# Fitting a nanobody to a DsrE family protein

How does a binder grip a surface where greasy side chains sit among polar groups and exposed backbone? Covering nonpolar atoms tends to help, but burying a polar group without a hydrogen-bond partner has a cost. This site, on a DsrE family protein from a Chloroflexota bacterium, poses that problem across strands, loops and helices.

Target sequence: MKDSILFLINSQPASPNAARAFESALTLRADGHPITLFLLQDAVLTGLKGEGSQAGMLMGHIQCKGISVYALGEDLAMRGFTQTNLRDGICIADYAQMVDLFETHTRVIGAL

Starting nanobody: EVQLVESGGGLVQAGGSLRLSCVASGIDISRFDMAWYRQPPGNERDWVATISLFGTNYADSVKGRFTVSRDNAKNTLYLQMNSLEPEDTATYYCWDQFRQIWGQGTLVTVSS

Structure prediction before any mutation:
Amino acid sequence: MKDSILFLINSQPASPNAARAFESALTLRADGHPITLFLLQDAVLTGLKGEGSQAGMLMGHIQCKGISVYALGEDLAMRGFTQTNLRDGICIADYAQMVDLFETHTRVIGAL
Amino acid sequence: EVQLVESGGGLVQAGGSLRLSCVASGIDISRFDMAWYRQPPGNERDWVATISLFGTNYADSVKGRFTVSRDNAKNTLYLQMNSLEPEDTATYYCWDQFRQIWGQGTLVTVSS
Repeated sequence: MKDSILFLINSQPASPNAARAFESALTLRADGHPITLFLLQDAVLTGLKGEGSQAGMLMGHIQCKGISVYALGEDLAMRGFTQTNLRDGICIADYAQMVDLFETHTRVIGAL
Repeated sequence: EVQLVESGGGLVQAGGSLRLSCVASGIDISRFDMAWYRQPPGNERDWVATISLFGTNYADSVKGRFTVSRDNAKNTLYLQMNSLEPEDTATYYCWDQFRQIWGQGTLVTVSS
């Protein structure tokens, strides 16, 4: 069984680290790893509609590849955003759901 | 262990309606984010609608025409599709975001 991998992403969208993290996630998913992305801190901005960075453009391909994407609700709310501002298919999560994700993934990579 | 089985697809004329069902086993769908995706012939899967703890959300192309809902007693997710257009032709998939499980798909064909 391939490891299930939870990526914790906190880099702002324009950071080269954000684009590299999303590219790594896509590569590992293609290699058969179950992948979940959890966006926190400034990385929640990558989930916003119309965000134009390379990381934001990669986001459009991620969900059709069977990768789950969550954004931390507290970090969105602190920045003035709600579900209506998020790209299609991204789910808002709270801290309890983040803990549940830690329990169901064999590997955690972060913070990136 | 977790299984998602879609049904309700078929051939329908433009302007018609269909209701898709996704029966889940091995998970209580009332507690997890669930979604509908569709894969048009020759294309990648596109997000259609999500039902989560935070409510429902829809792709712009289906908003006002499609309604996602769930019946917790039957552990079943529904997609009510009204005012169908030929562009809605696709295989429709049920998606469990938390466990990253797809159903087998149900084909919807909308003829002009």

Residues are numbered sequentially along each chain, without an antibody numbering scheme. Every structure and change in binding here is computed, and none is measured. Each mutant is made from, and compared with, the best design so far.

## CDR1 and CDR3 at the target's strands

Q: Is the nanobody predicted to bind better with D33->I?

A: No, far worse. D33, in CDR1, rests against target C91. Isoleucine might seem a good partner for cysteine, but the mutant has no reliable pose. Its branched, nonpolar side chain may not fit here.

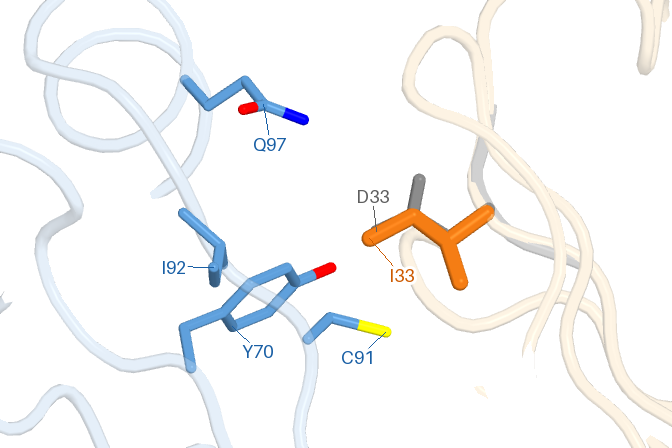
D33->I overlaid on the earlier pose near target Y70, C91 and I92, with the old side chain gray, the new one orange and target residues blue. These views use one predicted model apiece and draw its polar contacts as dashes; the text follows the consensus of the predictions, so the two can differ.

Q: Does W95->Y weaken or strengthen the modelled association?

A: It weakens it. W95, in CDR3, lies against target G66, and with tyrosine no dependable pose emerges. Glycine leaves its backbone exposed, and the broader tryptophan ring probably covers it better.

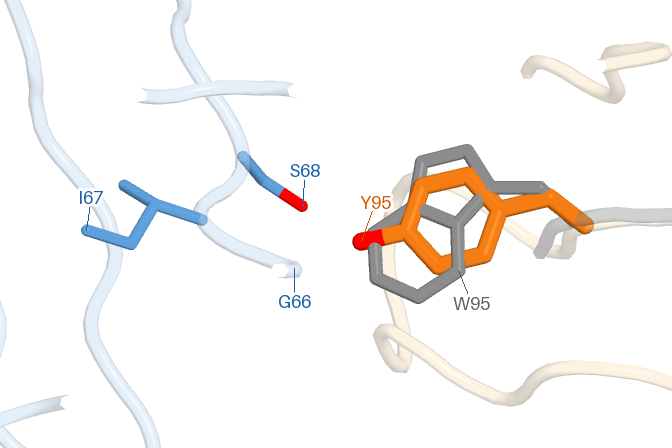
W95->Y overlaid on the earlier pose beside target G66, I67 and S68.

Q: Do D33->S, L53->S and Q97->Y together damage predicted binding?

A: They don't; it improves greatly, and this becomes the best design so far. Binder Y97, in CDR3, keeps the glutamine's backbone hydrogen bond to target S68 and its packing on S68, Y70 and C91. It also reaches target G89, bonding to that backbone instead of V69's.

S33 only grazes target C91 and Q97, while S53, in CDR2, brushes target Q97 as leucine did. Binder T56 and N57 gain hydrogen bonds to target Q83. The tyrosine's reach is a plausible explanation, but the replacements share the credit.

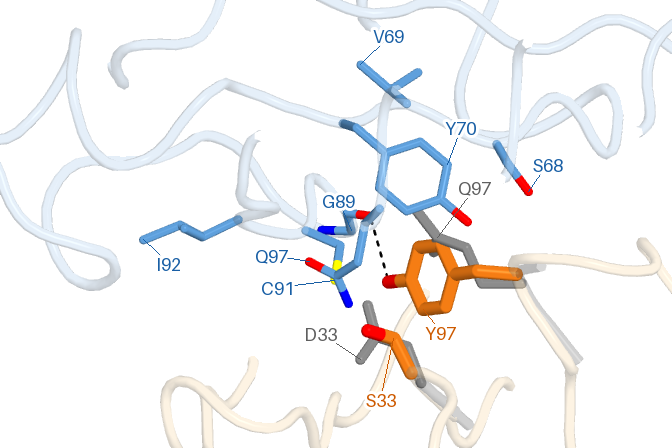
Q97->Y and D33->S with target S68, Y70, G89 and C91.

## CDR3 between helix and strand

Q: Is binding expected to be better with S33->M, F98->L and Q100->M?

A: No, far worse. Binder F98 had packed on the target helix at D100, L101 and T104, while binder Q100 hydrogen-bonded to target T36 and the I35 backbone. With these and the lightly touching S33 replaced, no credible pose remains, and the cause cannot be singled out.

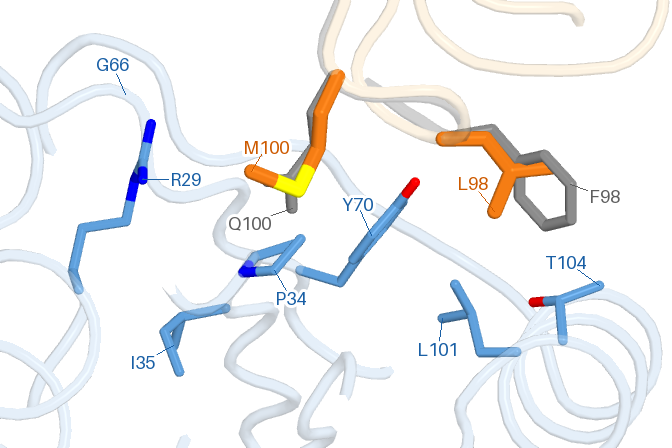
Q100->M and F98->L overlaid on the earlier pose near target P34, I35, L101 and T104.

Q: Does F98->L alone weaken or strengthen the predicted association?

A: It weakens it greatly. Leucine keeps target T104 but loses D100 and L101, suggesting that it cannot span the helix as the ring does. The bonds to target Q83 and binder Y97's packing on G89 also go. New contacts, from binder F32 to target D100 and binder Q100 to target P34, do not compensate.

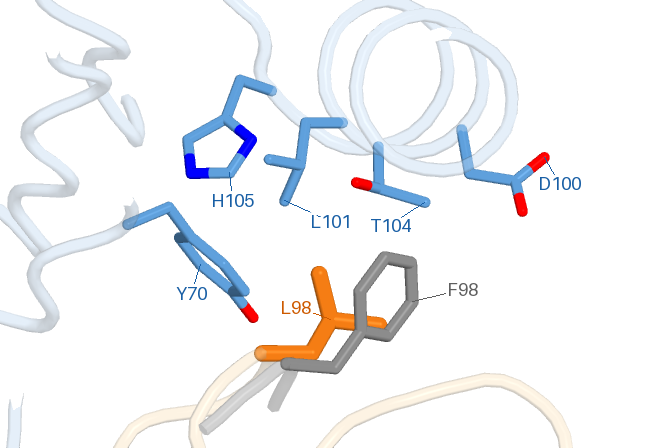
F98->L beside target D100, L101 and T104.

Q: Do S33->D, R99->H and Q100->I damage modelled binding?

A: They do, badly, leaving no trustworthy pose. Binder R99 had no lasting contact, and S33 only light ones. Isoleucine at 100 cannot make the glutamine's side-chain bonds, and its branching may crowd the target strand, but this mutant does not separate the effects.

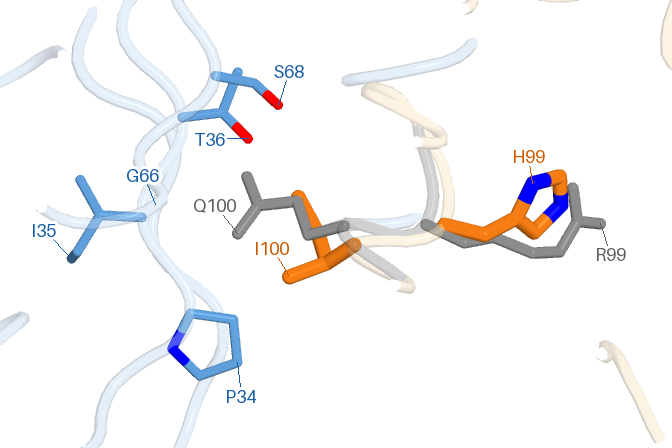
Q100->I and R99->H overlaid on the earlier pose near target I35, T36 and S68.

## CDR2 and the neighbouring CDR3 contacts

Q: Is the nanobody predicted to bind better with F54->Y, N57->Y and Q100->T?

A: No, worse. Y54 keeps the packing on target I92, A93 and D94 and adds a hydrogen bond to the A93 backbone. Y57 still touches target Q83, but the bonds from positions 56 and 57 disappear. T100 merely skims the strand where glutamine bonded. These losses probably outweigh the gain.

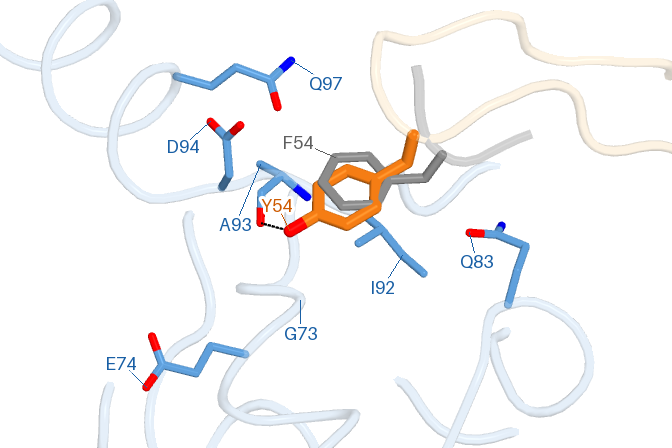
F54->Y, one of this mutant's replacements, beside target I92, A93 and D94.

Q: Does T56->I weaken or strengthen the computed association?

A: Neither, so T56 stays. Its backbone had bonded to target Q83, whereas isoleucine makes no persistent contact. That bond apparently contributes little.

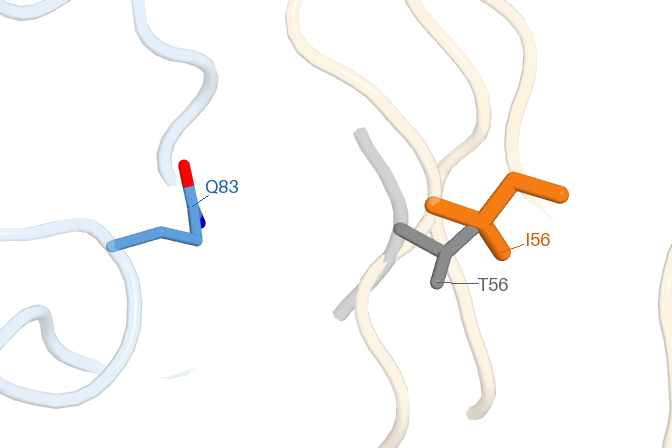
T56->I near target Q83.

Q: Does F98->Y damage predicted binding?

A: It does; binding suffers. Tyrosine holds target L101 and T104 but loses D100. The added hydroxyl finds no hydrogen-bond partner on the target and may nudge the ring out of place.

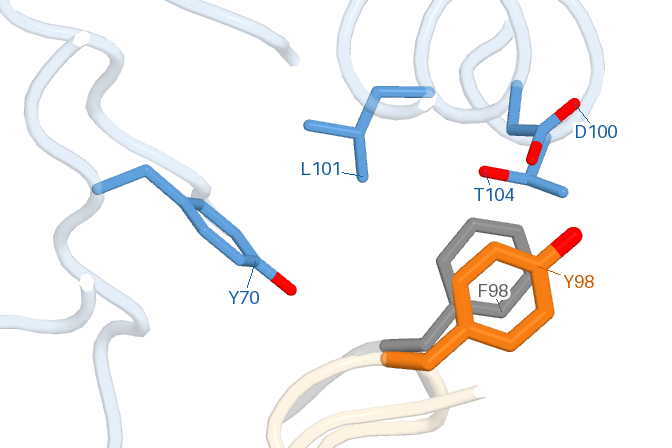
F98->Y with target Y70, D100, L101 and T104.

Q: Is binding expected to be better with S52->R?

A: No, far worse. Binder S52 lightly touches target C91, and arginine leaves no convincing pose. There is probably too little room for a long, charged side chain.

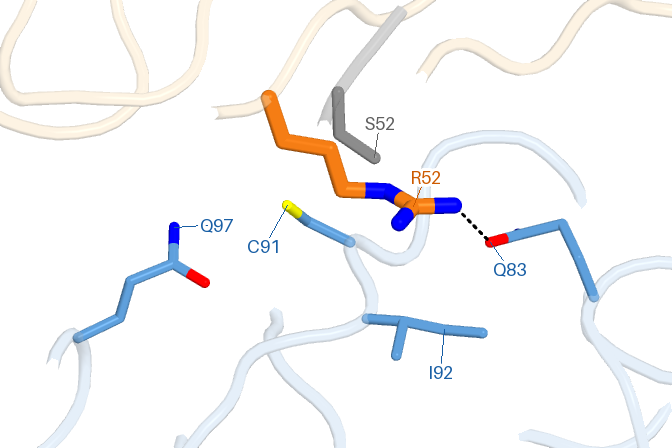
S52->R near target Q83, C91, I92 and Q97.

Q: Does N57->M weaken or strengthen the modelled association?

A: It weakens it. Methionine packs on target Q83 but lacks the amide that bonded to its backbone. Binder T56's bond to Q83 and F98's contact with target D100 also vanish. A small polar residue seems to suit this spot, which fits the earlier N57->Y mutant.

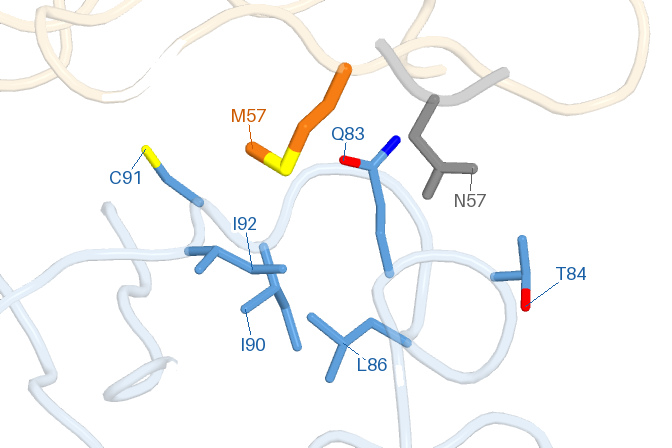
N57->M beside target Q83, T84 and L86.

Q: Do G55->M, W95->H and F98->Y damage predicted binding?

A: They do, severely, and no reliable pose is found. Binder G55 had just brushed target Q83, W95 covered G66, and F98 lay on the helix. F98->Y is already unfavorable alone, and the bulkier methionine or smaller histidine may add to the harm.

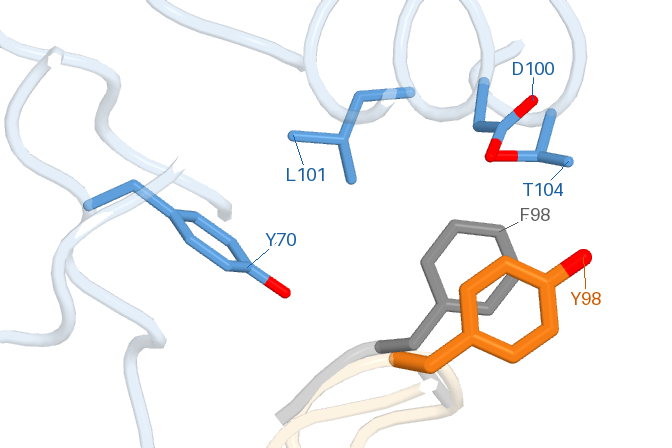
F98->Y overlaid on the earlier pose near target D100, L101 and T104.

Q: Is the nanobody predicted to bind better with F54->Y alone?

A: No, about the same, so F54 stays. The ring keeps target I92 and A93 and exchanges D94 for G73. This tolerance suggests that the earlier mutant carrying F54->Y suffered from N57->Y, Q100->T or both.

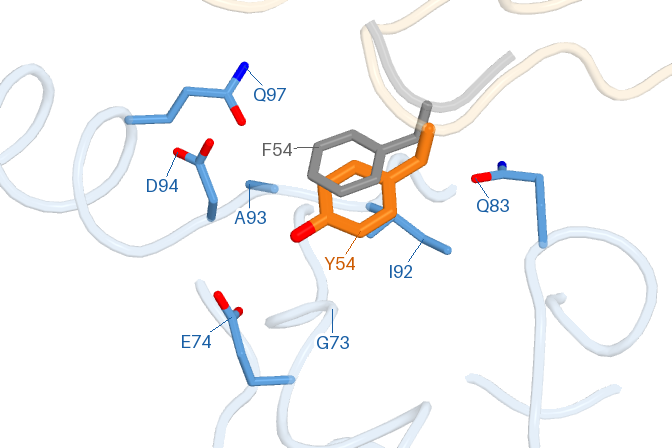
F54->Y among target G73, I92, A93 and D94.

## CDR3 along the strand edges

Q: Does Y97->E weaken or strengthen the computed association?

A: It weakens it greatly. Glutamate hydrogen-bonds to target T36 and Y70 but gives up S68, G89 and C91. The nanobody shifts, losing F54's contact with target I92 and the bonds to Q83. The tyrosine appears to hold the whole binder in register.

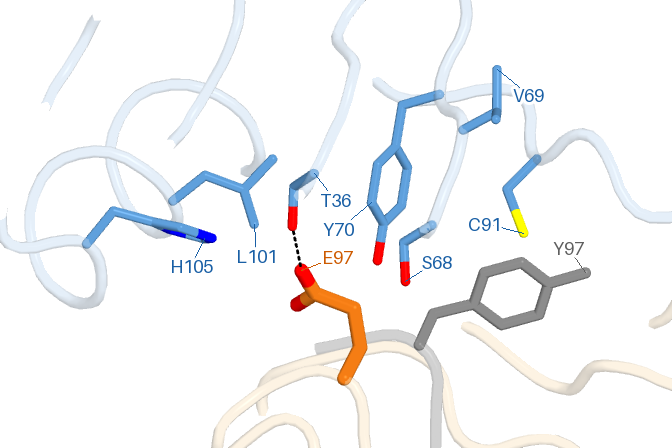
Y97->E with target T36, S68, Y70 and C91.

Q: Does Q100->L damage predicted binding?

A: It doesn't; binding improves, and the replacement is kept. Leucine trades the glutamine's hydrogen bonds to target I35 and T36 for packing on P34 and I35, while still touching S68. Binder W95 gains a bond to target S68, though the bonds to Q83 and Y97's packing on G89 are lost.

Covering this nonpolar patch seems worth more than the lost bonds. Shape may matter too, since methionine, isoleucine and threonine fared poorly here, although only alongside other replacements.

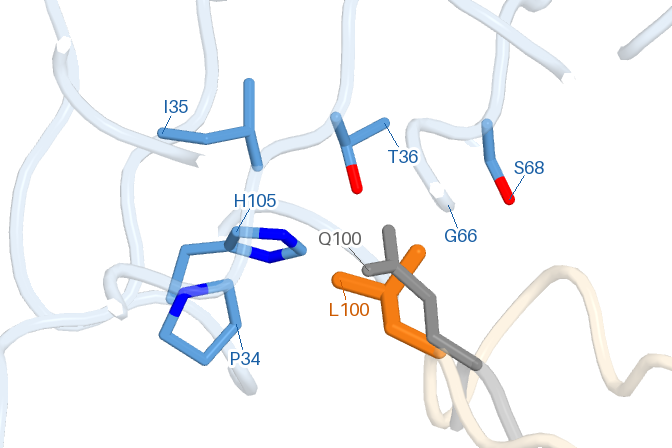
Q100->L against target P34, I35 and S68.

Q: Is binding expected to be better with R99->H?

A: Yes, better, and this is now the best design so far. Neither residue touches the target steadily, so direct contacts do not explain the gain. The backbone of neighbouring F98 gains a hydrogen bond to target Y70, perhaps because CDR3 settles differently.

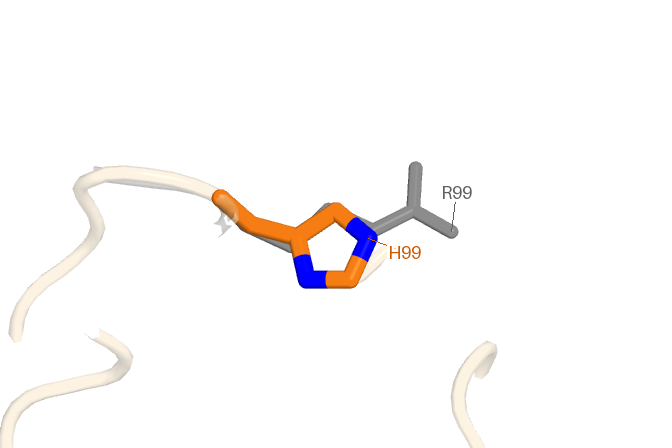
R99->H, with no target residue close enough to be drawn.

Q: Does W95->M weaken or strengthen the modelled association?

A: It weakens it greatly, leaving no dependable pose. Tryptophan covers target G66 and bonds to S68, while methionine has neither a flat ring nor a side-chain hydrogen-bond donor. Tyrosine and histidine, though aromatic, also appeared in poorer mutants, so tryptophan's size and shape probably count.

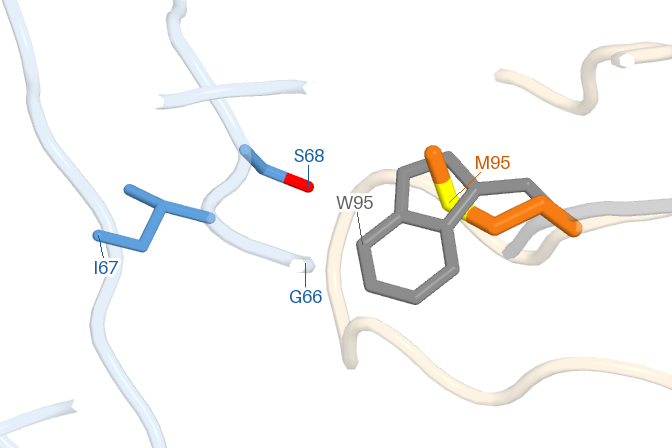
W95->M overlaid on the earlier pose beside target G66, I67 and S68.

## What this target wants

The best design overall carries D33->S, L53->S, Q97->Y, R99->H and Q100->L. It is predicted to bind far better than the starting nanobody, with a confidently modelled interface.

Final sequence: EVQLVESGGGLVQAGGSLRLSCVASGIDISRFSMAWYRQPPGNERDWVATISSFGTNYADSVKGRFTVSRDNAKNTLYLQMNSLEPEDTATYYCWDYFHLIWGQGTLVTVSS

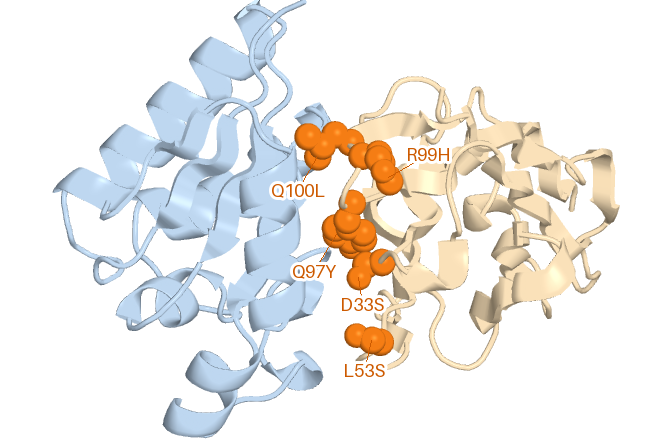
The final complex, with the target pale blue, the binder pale orange and the side chains that differ from the start as orange spheres.

The predictions favor an interface carried by CDR3: tryptophan at 95 over target G66 and S68, tyrosine at 97 across S68, Y70 and C91, phenylalanine at 98 on the helix at D100, L101 and T104, and leucine at 100 against P34 and I35. Histidine is preferred to arginine at 99, probably for indirect reasons.

In CDR2, they favor phenylalanine or tyrosine at 54 over target I92 and A93, and asparagine at 57 beside Q83, while 56 is more forgiving. Framework W47 and E44, never varied, rest on target D88 and G89 and on C64, respectively.

The predictions argue against bulk at binder positions 33 and 52 near target C91, smaller side chains at 95, glutamate at 97, and leucine or tyrosine at 98. At this site they favor well-fitted packing over simply adding hydrogen bonds.